The binder covers a surface of the nickel metallochaperone HypA where the N-terminal helix lies beside a strand near the C-terminus. The binder, a 64-residue miniprotein, pairs its own short strand with that target strand and lays two helices over the neighboring surface.

Target sequence: MHEMSLAQSLLDIARADVDAHPGLHPRLVRIAVGELASVEPKLLELAWREIGAELGSPAPQLEVDYCPCVQTCPTCGPVPDRQPGSWMRLCPSCDATLHVTGGDELDFVEIEYDLPE

Starting binder: RTVRFTSEILRRIFRFFFRLFRRFERMFRESGDFNEEAYEAITEFMRRALRRFLRRFARNERRQ

All structures and binding effects here are computed estimates, untested by experiment. Each design places mutations in the baseline, the best binder so far.

Q: What happens on changing Phe17 to Trp?

A: Predicted binding is essentially unchanged. Phe17, in the binder's first helix, has no steady target contact, and the larger Trp only grazes target Ser9. The starting binder remains the baseline.

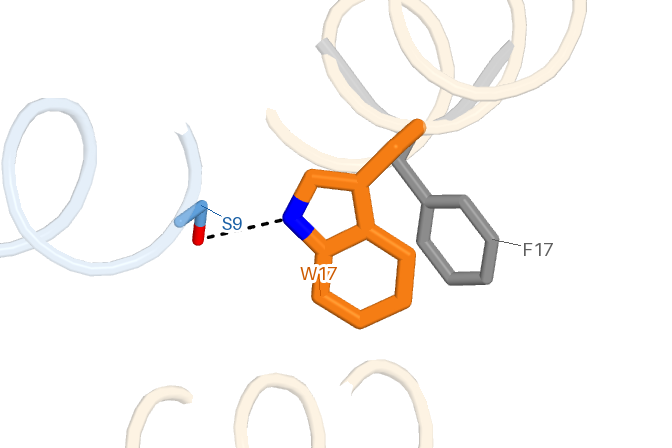
Phe17 to Trp beside target Ser9, with the old side chain gray, the new one orange and the target blue. Throughout, dashed lines are the polar contacts of just the one model drawn; the text goes by what most predictions agree on, which may be fewer bonds.

Q: What about Arg15 to Phe with Arg47 to Phe?

A: The calculation strongly disfavors the pair. Binder Arg15 forms a salt bridge with target Asp107 and a hydrogen bond to the target Leu106 backbone, while binder Arg47 rests on target Gln8. Phe cannot supply those polar bonds, but the design has no reliable placement, and neither mutation can be singled out.

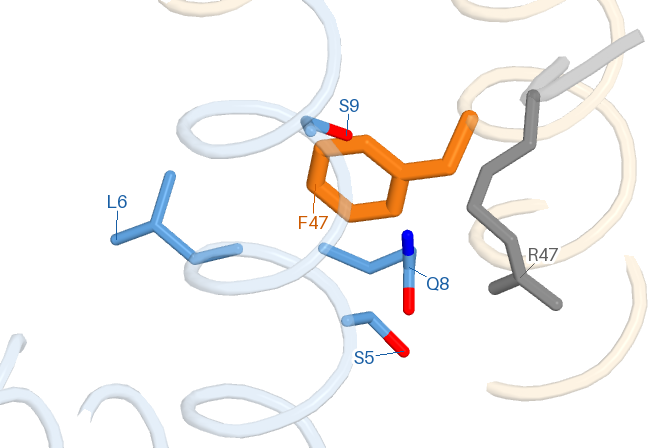
Arg47 to Phe with target Ser5, Leu6, Gln8 and Ser9.

Q: How does Thr2 to Ile fare in the binder's strand?

A: Predicted binding is reduced. Thr hydrogen-bonds to target Glu112 and touches Tyr113. Ile meets target Arg27 and Glu112 but lacks a hydroxyl, so the lost hydrogen bond is a plausible cause.

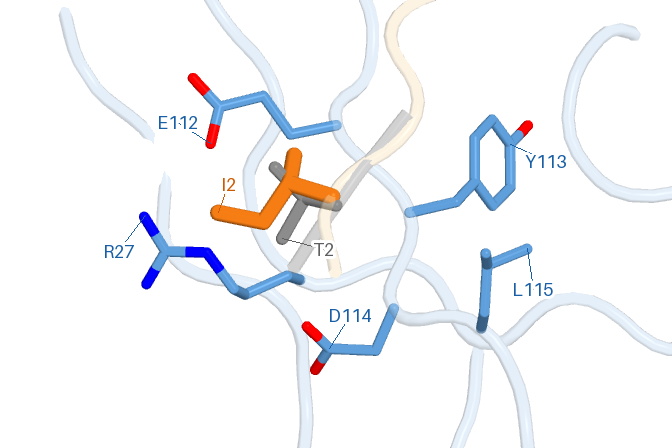
Thr2 to Ile with target Arg27, Glu112 and Tyr113.

Q: What follows from Ser7 to Val with Phe57 to Arg?

A: The modelled interaction gets much weaker. Ser7, in a binder loop, only brushes target Asp17, while Phe57 in the second helix covers target Ala16. Putting a charge at that nonpolar contact may be costly, though the new complex is too uncertain to interpret and the mutations are not separated.

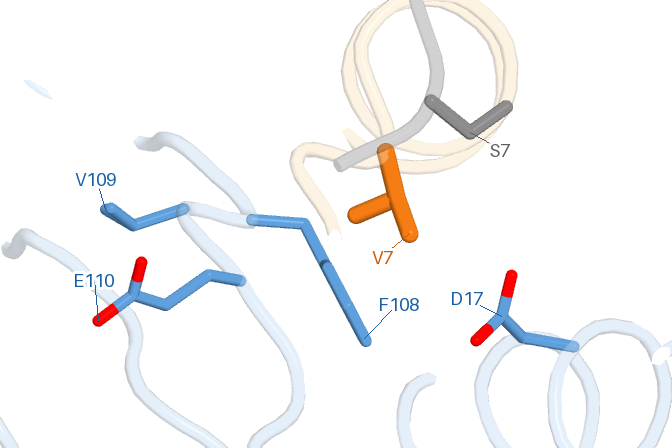
Ser7 to Val with target Asp17, Phe108, Val109 and Glu110.

Q: And Arg51 to Tyr with Glu61 to Gln?

A: This design is computed to be highly unfavorable. In the baseline, Arg51 makes a salt bridge with target Asp12, and Glu61 touches target Ala20. Neutral Tyr cannot preserve the charge pair, which may matter, but no dependable structure emerges and either mutation could contribute.

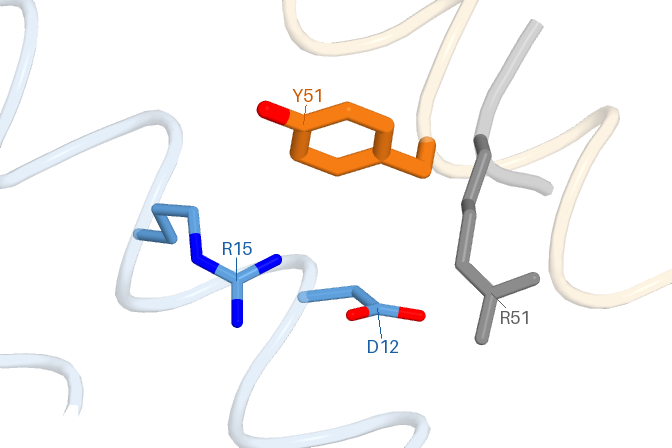
Arg51 to Tyr with target Asp12 and Arg15.

Q: What do Phe14 to Glu and Phe18 to Tyr do together?

A: Predicted binding is greatly reduced, and the binder's position becomes uncertain. Binder Phe14 sits between the target's helix and strand, among Leu10, Ile13, Ile31, Leu106 and Phe108, and binder Phe18 extends that nonpolar patch. Burying a carboxylate and a hydroxyl there is probably expensive.

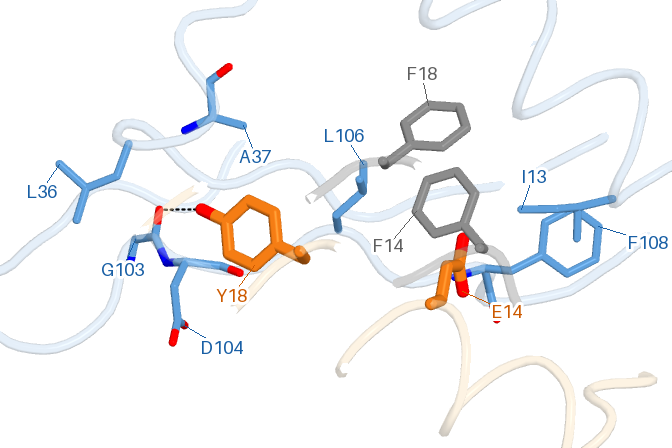
Phe14 to Glu and Phe18 to Tyr with target Ile13, Ala37, Leu106 and Phe108.

Q: How does Tyr39 to Asp turn out in the second helix?

A: It is disfavored by the calculation. Both side chains merely skim target His2, so local contacts do not explain the result. Elsewhere, binder Phe14 loses target Ile31 and binder Phe21 loses target Leu6.

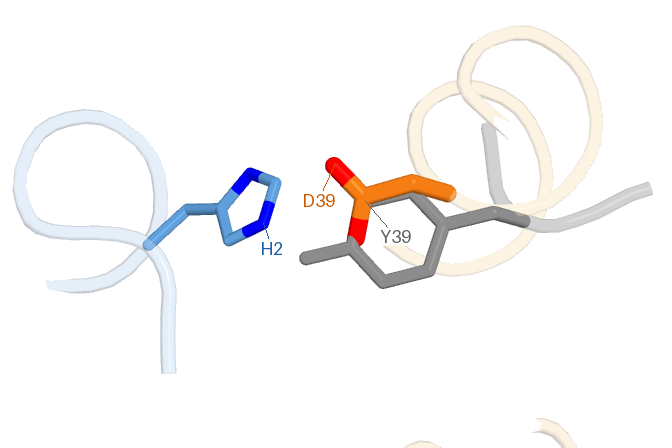
Tyr39 to Asp beside target His2.

Q: What does Phe18 to Tyr do alone?

A: The modelled interaction gets weaker. Tyr gains hydrogen bonds to target His2 and the Ala37 backbone but gives up contact with target Ser9 and Leu10, apparently a poor trade. The loss is milder than when paired with Glu14, suggesting that the buried charge adds considerable harm.

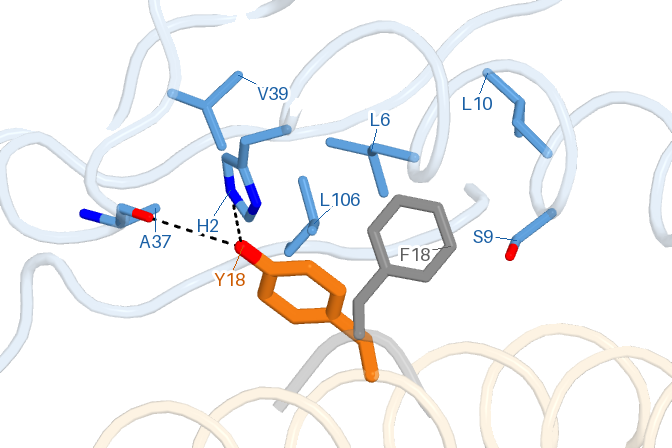
Phe18 to Tyr with target His2, Leu6, Ser9, Leu10 and Ala37.

Q: What comes of Leu50 to Gln?

A: Predicted binding is improved. Leu, in the second helix, lies against target Ser9 and Ile13. Gln keeps both contacts and hydrogen-bonds to the side chain and backbone of that serine. Adding polar bonds without sacrificing packing likely explains the gain, and Gln50 joins the baseline.

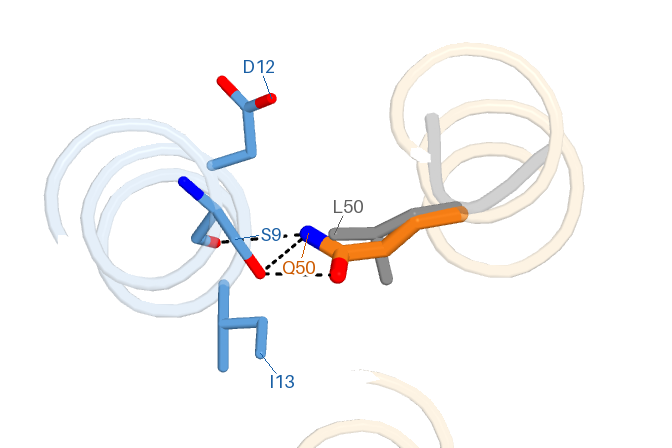
Leu50 to Gln with target Ser9, Asp12 and Ile13.

Q: What is the effect of Leu10 to Lys in the binder's first helix?

A: The calculation strongly disfavors it. Leu nestles against target Ile13, Asp17 and Phe108. Lys keeps those neighbors and adds a salt bridge to the aspartate, but this probably fails to repay the cost of drawing a charge out of water into a partly nonpolar site.

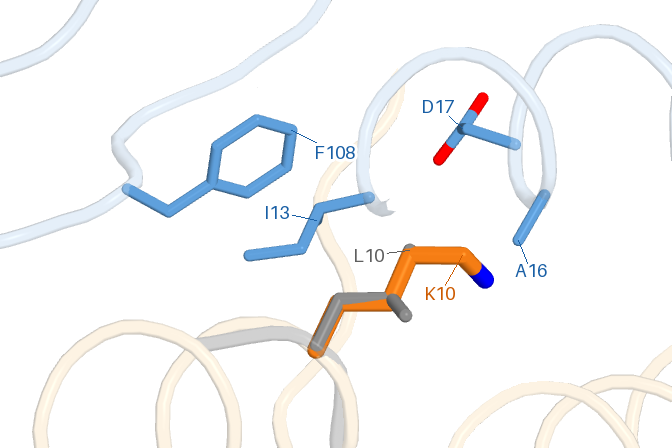
Leu10 to Lys with target Ile13, Ala16, Asp17 and Phe108.

Q: How about Phe5 to Arg with Phe14 to Trp?

A: The pair is computed to be unfavorable. Binder Arg5 preserves the backbone pairing with target Ile111 and hydrogen-bonds to target His21, but loses target Leu24. Binder Trp14 reaches target Ser9 while leaving Ile31 and Leu106. Both surrender nonpolar contacts, so either could be responsible.

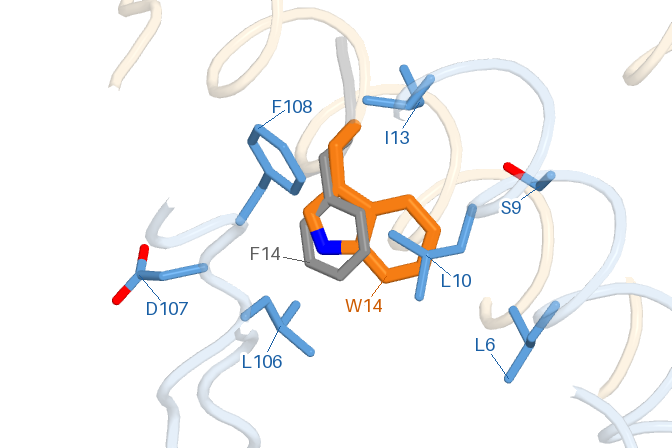
Phe14 to Trp with target Ser9, Leu10, Ile13, Leu106 and Phe108.

Q: What happens with Arg1 to Gln?

A: Predicted binding stays about the same, and the baseline keeps Arg. Either residue bonds to target Leu115 backbone to backbone, which presumably makes the side chain less important.

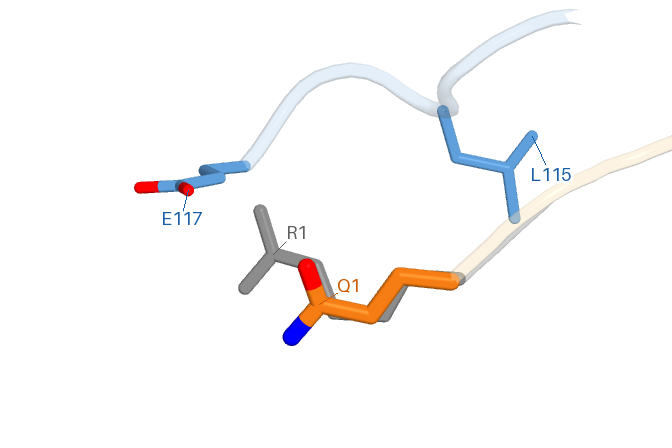
Arg1 to Gln with target Leu115 and Glu117.

Q: And Glu25 to Val with Arg26 to Tyr?

A: The modelled interaction gets weaker. Binder Glu25 hydrogen-bonds to target His2, whereas Val touches target Ala37. Binder Arg26 hardly reaches target Ser38, and Tyr settles against target Leu36. Binder Arg22 also loses its bond to the target Ser38 backbone. The pair's new packing seems not to offset the lost polar bonds.

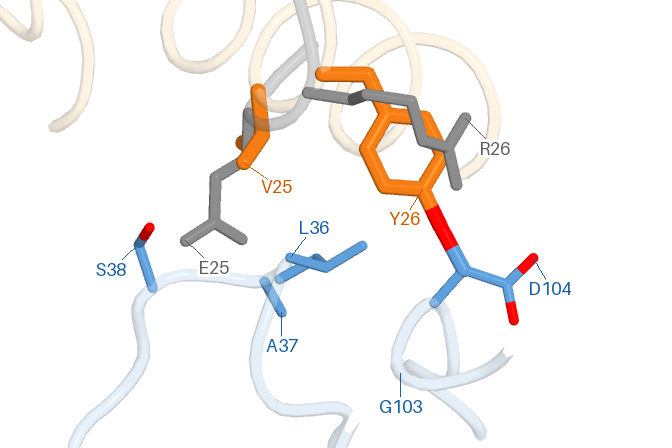
Glu25 to Val and Arg26 to Tyr with target Leu36, Ala37 and Ser38, the old binder overlaid on the new pose.

Q: What does Leu54 to Met do?

A: Predicted binding is sharply reduced. Leu contacts target Asp12 and Ile13, while Met retains only the isoleucine. Binder Phe57 also leaves target Ala16, and binder Arg11 loses a salt bridge to target Asp107. Branched Leu may seat the second helix better than flexible Met.

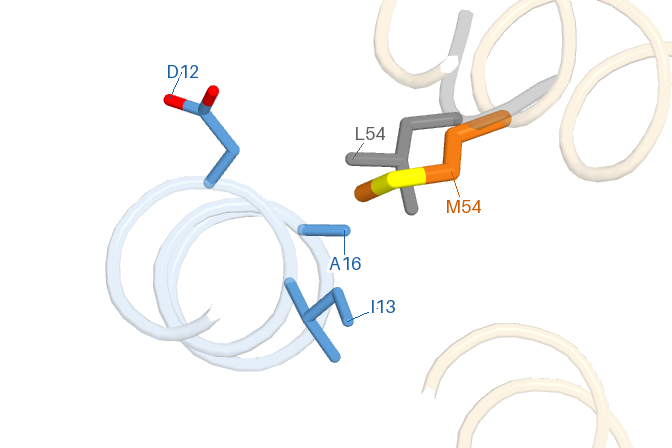
Leu54 to Met with target Asp12, Ile13 and Ala16.

Q: How does Val3 to Trp fare?

A: The calculation is roughly neutral, so Val stays. Trp maintains the backbone bond to target Tyr113 and the contact with Leu115, and also reaches target Leu24, without evident benefit.

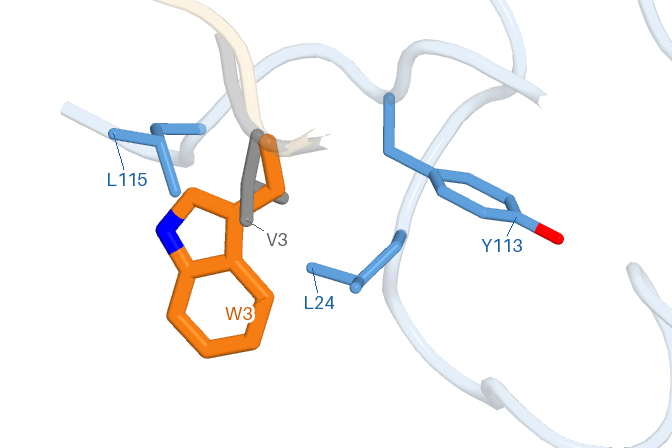
Val3 to Trp with target Leu24, Tyr113 and Leu115.

Q: What about Phe14 to Ile?

A: It is computed to be very unfavorable, and no trustworthy bound arrangement results. Ile is nonpolar but shorter and branched near the backbone, so it probably cannot span the groove from target Leu10 and Ile13 to Leu106 and Phe108 as the flat ring does.

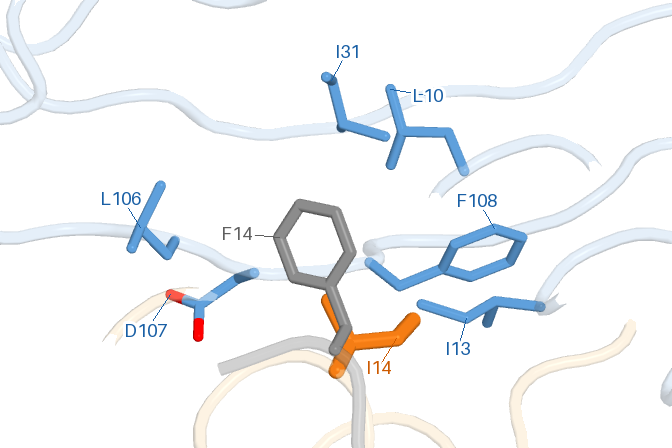
Phe14 to Ile with target Leu10, Ile13, Ile31, Leu106 and Phe108.

Q: What results from Phe21 to His with Tyr39 to Asp?

A: The pair is favored by the calculation and enters the baseline. Binder Phe21 lies on target Leu6 and Ser9, whereas His meets target Met1. Binder Asp39 now hydrogen-bonds to target His2, which Tyr only grazes, and binder Phe18 gains target Met1. A closer fit around the target's N-terminus may explain the gain. Asp39 alone is disfavored in the starting binder, and binder His21 is never tried alone, so the credit belongs to the combination.

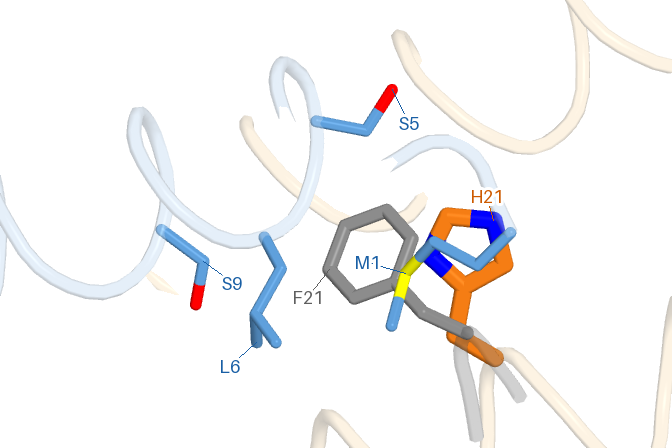
Phe21 to His with target Met1, Ser5, Leu6 and Ser9.

The best design overall carries Phe21 to His, Tyr39 to Asp and Leu50 to Gln, and its predicted binding is greatly improved over the start.

Final binder: RTVRFTSEILRRIFRFFFRLHRRFERMFRESGDFNEEADEAITEFMRRAQRRFLRRFARNERRQ

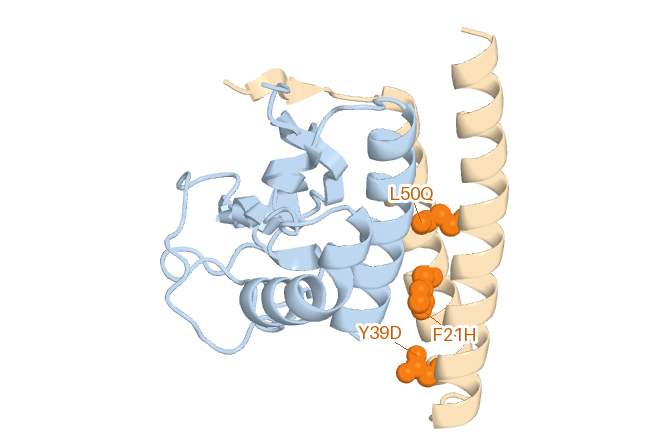
The final complex, with the target pale blue, the binder pale orange and the mutated side chains as orange spheres.

Q: What does this target want from a binder?

A: The predictions favor a nonpolar center, with binder Phe14 and Phe18 between the target's helix and strand, and binder Leu10 and Leu54 against target Ile13. Beside it, the binder's strand pairs through its backbone, tolerating the mutations tried at positions 1 and 3 while preferring Thr to Ile at position 2.

Around that center, the favored design matches polar partners. Binder Arg4 meets target Glu110 and Glu112, binder Arg11 and Arg15 meet target Asp107, and binder Arg47 and Arg51 meet target Asp12. The amide of binder Gln50 bonds to target Ser9, while binder His21, Glu25 and Asp39 surround the target's N-terminus.

The calculations argue against adding charge or a hydroxyl to the center, reshaping its side chains even with other nonpolar residues, and trading peripheral hydrogen bonds or salt bridges for nonpolar bulk.